# Greasy, polar and acidic: fitting a helical binder to a mixed surface

How does one small protein satisfy a surface that asks for several things at once? The target is a putative low-complexity protein from Cyanophyceae, and the sequence below may be one domain of it. Its site offers an exposed aromatic ring, glycines that leave little side chain to grip, polar loop residues, and acidic groups that should repel a binder rich in glutamate. Structures and outcomes alike are computed, each effect coming from a comparison of modelled interfaces, and nothing here is measured.

Target sequence: MKATLLKIAALSITLLSATPAFAQNPTHINQLIETNLCAACNLAGADLSGTHLIGADLRNADLSGANLQDVNLEGADLTGANLQGANLQGAYINSATLTRTNLEGVNLTDANLSFADLTDANLSAANLSNINLVGANLQDAVIPKEMLGLAQ

Starting binder, a 93-residue minibinder: DEEEEEEEELLEEMKREIESLKEQYEEYKESGELTPEILRTFIFRTEKLIEAFERILKTKKFSEEFEEEVEKLIEELEEFLEEIEEELEEAEQ

The predicted pose of the binder on its target:
């Protein structure tokens, strides 16, 4: 009995230590899901994978380290948002506004950013494997050196 | 040449985006789920795509043939937008 309780406590501690390092704000997560409006919200480390956020207002939101795998952000406004280190693998971000967005170290593997506006975005150290950037605006964006030969 | 290949790739992606948008709209229509909220979402998505295509035409000088093809796609989207707006007006009566 006591050994079983210690194993449960150790597992609980292990699970807590495995949570994202970033603070999560459940009120802002619920606001985003329910309203699609979360400008300047704190969504750091949030798990938003697979959510449908078409046209979401996320201007200046903190999404650093968030899990956005397979999210649908088509046409969303992410102007000035912080997505540093976020996981956007397989995300739909087509036609979104990413002007002045911090995408440093972001995972954009298999993401669709066709027709997105990435003016002044910071994509340094981003993983852009299999990204679709057809029609995207990369004016004044900071891009990984591996992509410099591919940028217009 | 490289310019012609770029224009062809871009035009094909533009057409793909339009077809995807219309296919999704038809799925909602066939399922009976064209609520005012969904209709407003499709209006927004259509407007964003028009804006993107217009912006592309301003980025550099493309061939006259390409520009004419893009203008036709914009007109197609504008007609689609009118269709959605009519559906929204009927849904909100």
């Amino acid at each position: 009995m006591k050994a079983t309780l210690l194993k449960i406590a150790a597992l609980s501690i292990t699970l807590l230590s495995a949570t994202p390092a970033f603070a999560q704000n459940p009120t802002h997560i619920n606001q985003l899901i329910e309203t699609n409006l979360c400008a300047a919200c704190n969504l750091a480390g949030a798990d938003l994978s697979g959510t449908h956020l078409i046209g979401a207002d996320l201007r200046n939101a903190d999404l650093s380290g968030a899990n956005l795998q397979d999210v649908n952000l088509e046409g969303a406004d992410l102007t000035g948002a912080n997505l540093q280190g976020a996981n956007l693998q397989g995300a739909y971000i087509n036609s979104a506004t990413l002007t002045r967005t911090n995408l440093e170290g972001v995972n954009l593997t298999d993401a669709n950013l066709s027709f997105a506006d990435l003016t002044d975005a910071n994509l340094s150290a981003a993983n852009l494997s299999n990204i679709n950037l057809v029609g995207a605006n990369l004016q004044d964006a900071v891009i990984p050196k591996e992509m410099l030969g591919l940028a217009q | 040449d490289e310019e012609e290949e770029e224009e062809e790739e871009l035009l094909e992606e533009m057409k793909r985006e339009i077809e995807s948008l219309k296919e999704q709209y038809e799925e909602y229509k066939e399922s009976g789920e064209l609520t005012p909220e969904i209709l407003r979402t499709f209006i927004f998505r259509t407007e964003k795509l028009i804006e993107a295509f217009e912006r592309i035409l301003k980025t550099k000088k493309f061939s006259e043939e390409f520009e004419e093809e893009v203008e036709k796609l914009i007109e197609e989207l504008e007609e689609f937008l009118e269709e959605i707006e009519e559906e929204l007006e009927e849904a909100e009566q």

In the starting model, the binder's helix 1 and helix 2 face the target. The binder's L10, M14, E17, F53 and I56 gather around the target's F115. E13 reaches the target's S114, V134 and N132, and E17 also hydrogen-bonds to N94 and S114. Further along helix 2, the binder's F44 lies against the target's G55 and G75, R45 forms a salt bridge with E74, and K48 sits by G75 and S95 with a hydrogen bond to T97.

Each problem below changes the parent, meaning the best design so far.

## E6M, L49Y, F53H

Problem: One replacement falls on helix 1 (E6M) and two on helix 2 (L49Y, F53H). Can the binder trade a phenylalanine for a histidine here?

Solution: Predicted affinity decreases sharply, and the parent stays. In the parent, F53 rests against the target's F115, L49 only grazes S95, and E6 has no lasting contact. In the mutant, the model gives none of the three a reliable placement. Histidine is more polar than phenylalanine, so a weaker hold on F115 may contribute, but the three replacements cannot be separated.

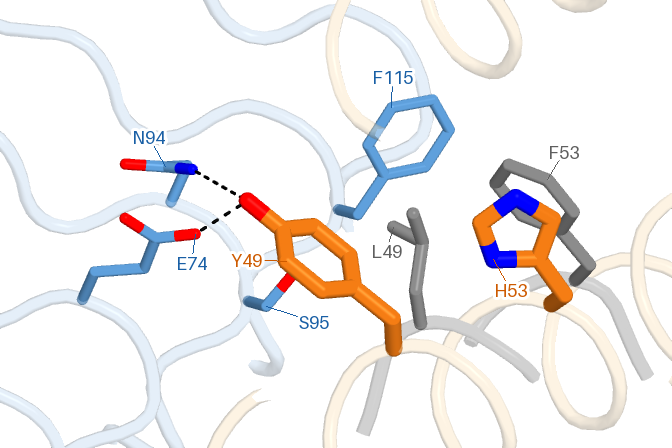
Close-up of L49Y and F53H, with old side chains in gray, new ones in orange, and the target's E74, N94, S95 and F115 in blue. Only one of the repeated predictions is pictured each time, with dashes for its possible hydrogen bonds; the text follows the consensus of the predictions, so the two can differ.

## K48H, L49Y

Problem: Two neighbors on helix 2 change together. Lysine becomes the smaller, mostly neutral histidine, and leucine becomes tyrosine. Do two new polar rings suit a polar loop?

Solution: The mutant scores below the parent, which is kept. K48 had lain along the target's G75 and S95 and hydrogen-bonded to T97. H48 instead hydrogen-bonds to the backbone of S95 and F115 and touches D117. Y49 gains a hydrogen bond to S95, where L49 made only slight contact. New hydrogen bonds evidently do not guarantee a gain; losing lysine's full positive charge near an acidic surface may be part of the cost.

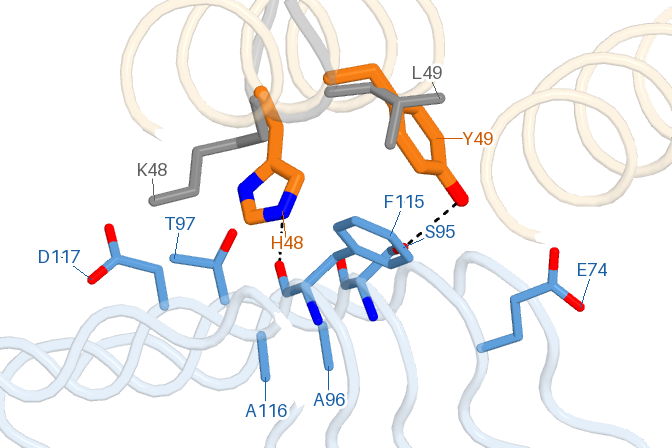
Close-up of K48H and L49Y, with the old binder laid onto the new pose, near the target's E74, S95, A96, T97, F115, A116 and D117.

## E17Y, F53N

Problem: E17Y puts an aromatic ring on helix 1 in place of an acid, while F53N puts a small polar group on helix 2 in place of a ring. Does the exchange balance?

Solution: It does not: predicted affinity falls far below the parent's, and the parent remains. E17 had hydrogen-bonded to the target's N94 and S114 and leaned on F115, which F53 also touched. Neither new side chain is placed reliably. Asparagine is a poor greasy partner for F115, a likely contributor, though E17Y could share the blame.

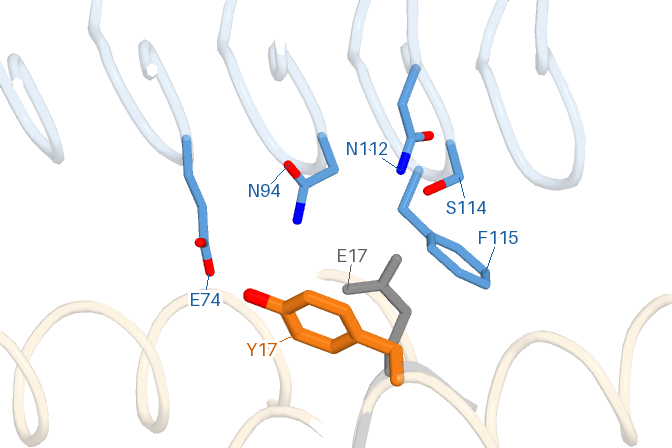
Close-up of E17Y, with the mutant laid onto the parent's pose, near the target's E74, N94, N112, S114 and F115.

## R45S, L49P, A52E

Problem: All three replacements lie on helix 2. One removes a positive charge, one introduces proline, and one adds an acid. What happens to the helix's grip?

Solution: The mutant scores below the parent, so nothing carries forward. R45 had bridged to the target's E74 and covered I54, whereas S45 makes only slight contacts there. P49 grazes S95 much as leucine did. E52 now touches F115 but sits close to D117, and repulsion between these two acids is a plausible penalty. Small gains elsewhere, including a hydrogen bond from the binder's Q24 to N72, do not rescue the prediction.

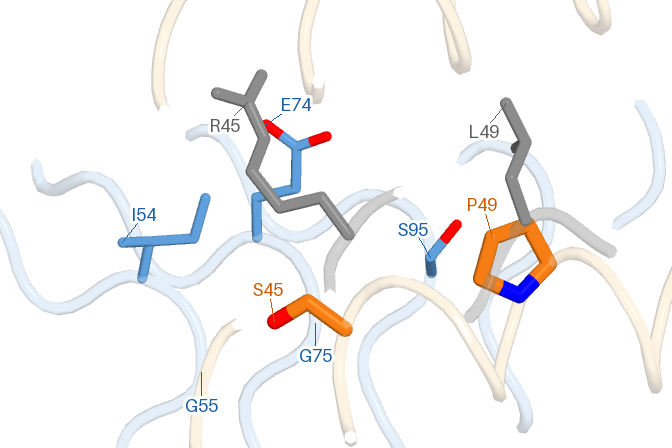
Close-up of R45S and L49P near the target's I54, G55, E74, G75 and S95.

## K60L

Problem: A loop lysine becomes leucine, well away from the target. Should a change outside the interface matter?

Solution: Predicted affinity increases, and K60L joins the parent. Neither K60 nor L60 has a steady target contact. The only recorded gain is the binder's I38 meeting the target's L37, so the contacts leave most of this result unexplained.

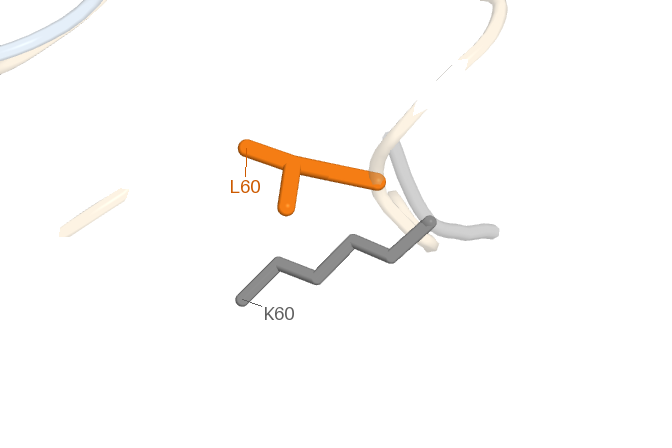
Close-up of K60L, with the old binder laid onto the new pose and no target residue close enough to be drawn.

## T41G, R45W

Problem: On helix 2, threonine shrinks to glycine while arginine becomes the broad, neutral tryptophan. Can surface area stand in for charge?

Solution: This mutant ranks below its parent, which stays. In that parent, R45 lies against the target's G55 and G75; W45 covers I54, E74 and G75 and hydrogen-bonds to S95. G41 makes slight contact with I54 and G55, where T41 had grazed L37 and G55. The binder's I38 loses its touch on L37, and S20 its hydrogen bond to E74. Since W45 looks well engaged, the contacts do not clearly account for the drop.

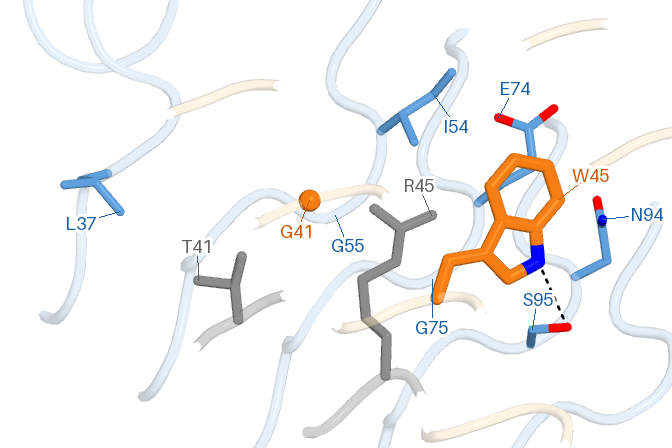
Close-up of R45W and T41G near the target's L37, I54, G55, E74, G75, N94 and S95.

## E37V, T41G, R45W

Problem: The previous pair returns to the same parent with a third helix 2 replacement, E37V, which swaps an acid for a small greasy residue. Does the extra change alter the verdict?

Solution: Yes, predicted affinity now increases, and all three replacements are carried forward. The binder's E37 had touched the target's L37; V37 touches T35 instead, and the whole pose shifts. W45 again covers I54, E74 and G75, this time without the hydrogen bond to S95. The comparison with the pair credits E37V with the turnaround in this setting, perhaps because it removes a charge from a mostly neutral patch.

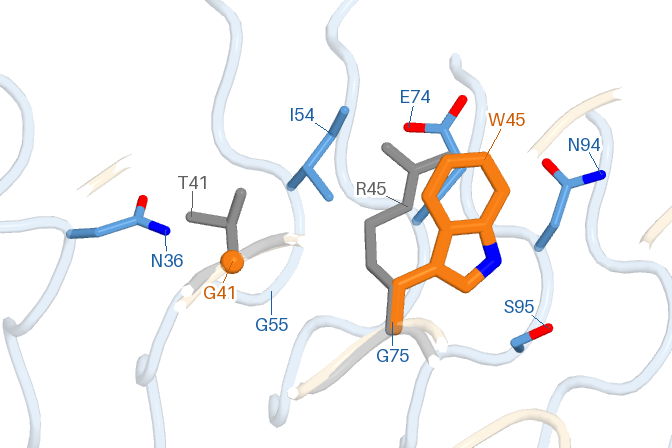
Close-up of R45W and T41G, with the old binder laid onto the new pose, near the target's N36, I54, G55, E74, G75, N94 and S95.

## E13P, F44A

Problem: E13P places proline, which often disrupts helices, within helix 1. F44A trims a large ring on helix 2 to a methyl group. Is this too much lost?

Solution: The mutant scores above the parent and replaces it. P13 keeps E13's contacts with the target's F115 and V134, and the much smaller A44 still meets G55. A neutral residue probably suits F115 and V134 better than a charged one, but the replacements came together and neither can claim the gain.

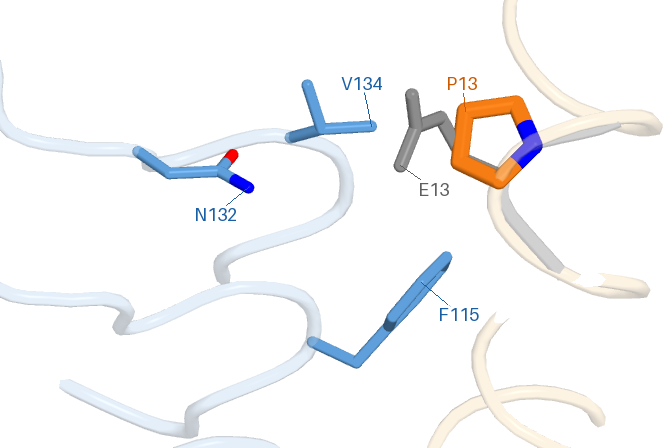
Close-up of E13P near the target's F115, N132 and V134.

## S20L, F42L

Problem: Helix 1 gains a greasy side chain in S20L, while helix 2 exchanges an aromatic one for a smaller one in F42L. Which way does the balance tip?

Solution: Neither way: predicted affinity is about unchanged, and the parent stays. L20 grazes the target's N94, where S20 had no steady contact. F42's hold on I54 thins to a slight touch as L42. The binder's Q24 gives up its hydrogen bond to E74 but moves against I54, which may offset the smaller side chain.

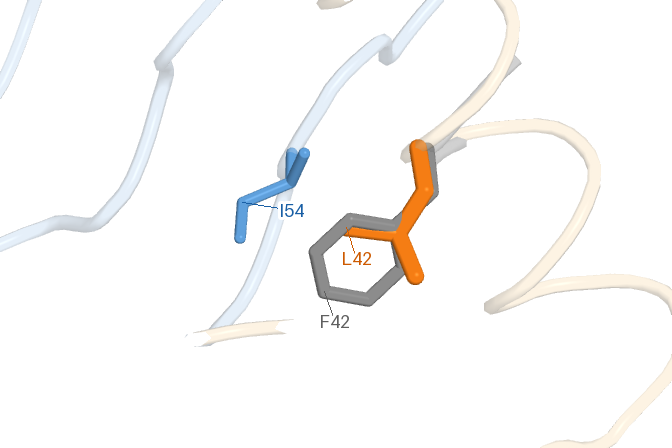
Close-up of F42L near the target's I54.

## I18V, S20L, E64K

Problem: Two helix 1 replacements join a charge reversal on helix 3. Does a positive charge help when it sits far from the acids?

Solution: The mutant scores level with the parent, which is retained. Positions 18 and 64 lack steady target contact before and after, and L20 again only grazes N94. Elsewhere, the binder's R55 gains a salt bridge with the target's D117 while Q24 loses its hydrogen bond to E74, a trade that could plausibly leave the prediction flat.

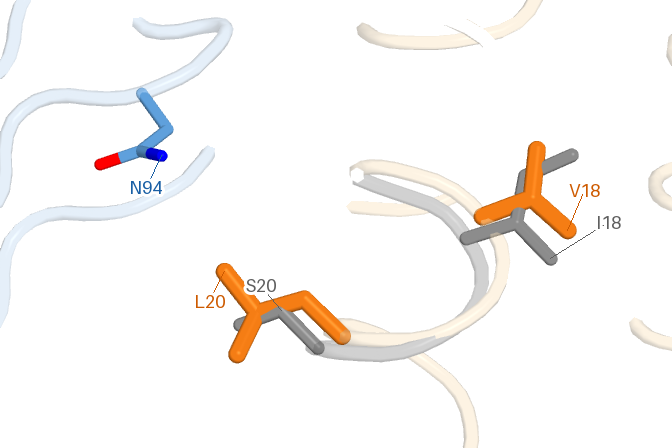
Close-up of S20L and I18V near the target's N94.

## E47P, F62Y, E65K

Problem: Proline enters helix 2, a loop phenylalanine gains a hydroxyl, and a helix 3 acid turns basic. Will the interface notice?

Solution: Hardly; predicted affinity stays about the same, and so does the parent. None of the three positions steadily touches the target in either model. The binder's K48 shifts its contact from S95 toward D77, and Q24 adds a hydrogen bond to N72. Distance from the target probably explains the muted effect.

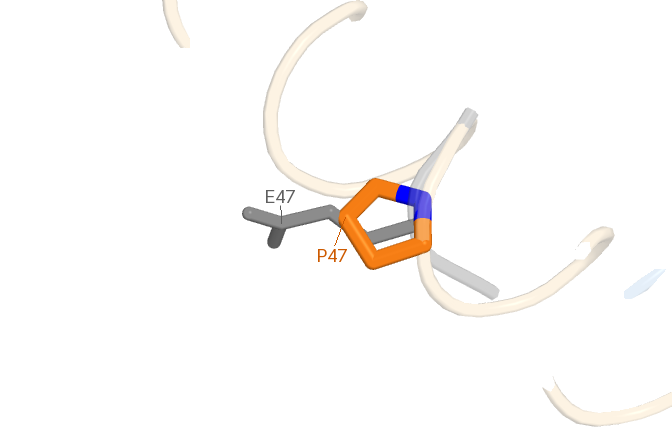
Close-up of E47P, with no target residue close enough to be drawn.

## E5R

Problem: A single replacement near the start of helix 1 reverses a charge. Is this the attraction that an acidic surface wants?

Solution: No change of note appears in the prediction, and the parent holds. Neither E5 nor R5 has a steady target contact. A positive charge presumably does little here unless it comes near one of the target's acids.

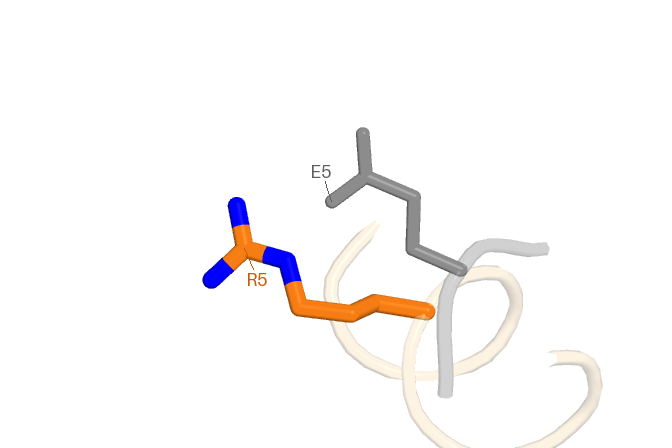
Close-up of E5R, with no target residue close enough to be drawn.

## E9N, S20L, E64K

Problem: E9N neutralizes an acid on helix 1, alongside S20L on the same helix and E64K on helix 3. Does less negative charge pay?

Solution: The mutant and its parent score about equally, so the parent stays. N9 makes a slight contact with the target's V134 and L20 another with N94, while K64 reaches nothing. Q24's hydrogen bond to E74 disappears. Such faint new contacts probably add little.

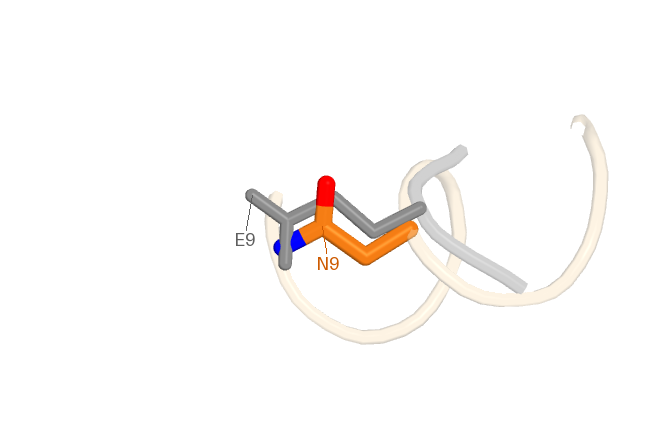
Close-up of E9N, with no target residue close enough to be drawn.

## G41M

Problem: One helix 2 glycine becomes a long, flexible methionine. Is more greasy contact always better?

Solution: Not here: predicted affinity decreases, and glycine is kept. G41 only grazed the target's N36, I54 and G55, and M41 settles firmly against N36 and I54. Yet the binder's F42 loses I54, and L49 loses F115. The larger side chain may be crowding out its neighbors' contacts, and because this replacement stands alone, the drop belongs to it.

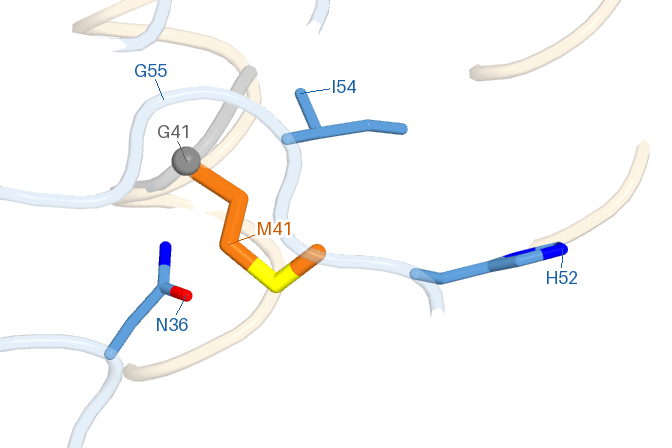
Close-up of G41M near the target's N36, H52, I54 and G55.

## E17Y, F42V, K48S

Problem: Tyrosine replaces an acid on helix 1, while helix 2 loses a ring at 42 and a long basic chain at 48. Can new hydrogen bonds cover the cost?

Solution: The mutant scores below the parent, which remains. Y17 is well occupied, hydrogen-bonding to the target's E74 and S95 and to the backbone of N94, but it gives up S114. V42 merely grazes I54. K48 had a salt bridge with D77, a hydrogen bond to T97 and contact with S95; S48 keeps only G75. Losing the positive charge beside D77 is a likely contributor, though the three effects are not separated.

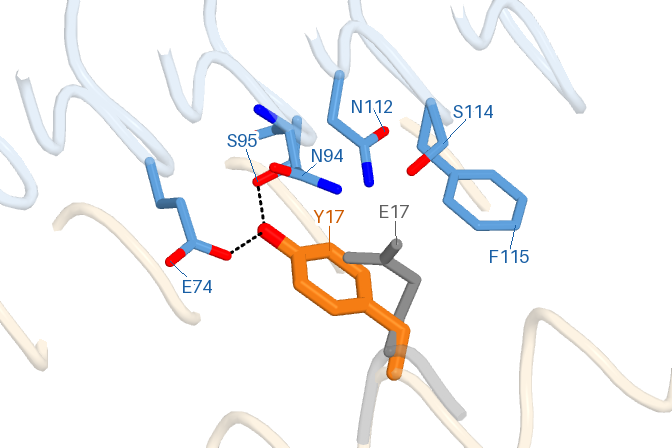
Close-up of E17Y near the target's E74, N94, S95, N112, S114 and F115.

## D1S, S20L, R40G

Problem: The changes are spread over the leading loop, helix 1 and helix 2. Does removing the arginine at 40 weaken the pull toward the acids?

Solution: Predicted affinity barely moves, and the parent is unchanged. Positions 1 and 40 have no steady target contact before or after, and L20 grazes N94 as before. R55 gains its salt bridge with the target's D117 while Q24 loses E74, so gain and loss may again cancel.

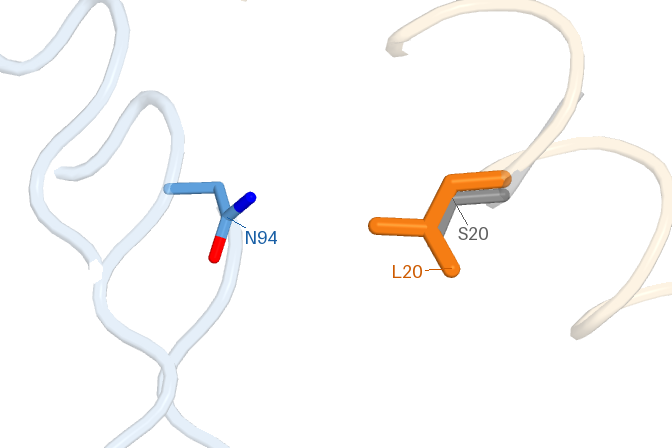
Close-up of S20L near the target's N94.

## The design that stands

The best design carries E13P, E37V, T41G, F44A, R45W and K60L, and its predicted affinity is far above that of the starting binder.

Final binder: DEEEEEEEELLEPMKREIESLKEQYEEYKESGELTPVILRGFIAWTEKLIEAFERILKTLKFSEEFEEEVEKLIEELEEFLEEIEEELEEAEQ

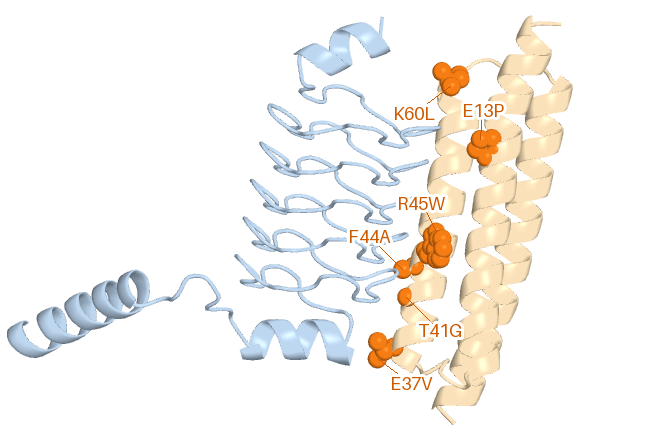
The whole final complex, with the target in pale blue, the binder in pale orange, and side chains that differ from the start as orange spheres.

## What this target wants

The predictions favor a greasy cluster around the target's F115. The binder's P13, M14, L49, F53 and I56 supply it, although M14 and I56 were never varied. Polar replacements at 53 appear only in mutants that fall far below their parents, always in company. Leucine is the safer choice at 49, since tyrosine and proline there appear only in losing combinations.

Beside that cluster, E17 is an acid worth keeping: it hydrogen-bonds to the target's N94 and S114, and both mutants with tyrosine there lose, again with other changes present. Position 48 favors a long, positive side chain near D77, S95 and T97; histidine and serine both feature in losing mutants.

Around the target's I54, G55 and G75, the predictions favor a broad tryptophan at 45 with small neighbors at 41 and 44. Tryptophan was predicted to help only once valine replaced the acid at 37. Methionine at 41 is the clearest warning, having lost on its own.

Avoid adding acids near the target's D117, as the mutant with A52E suggests, and do not count contacts as proof of a gain. Positions facing away from the target mostly tolerate change, yet K60L improves the prediction from outside the interface, for reasons the contacts do not show.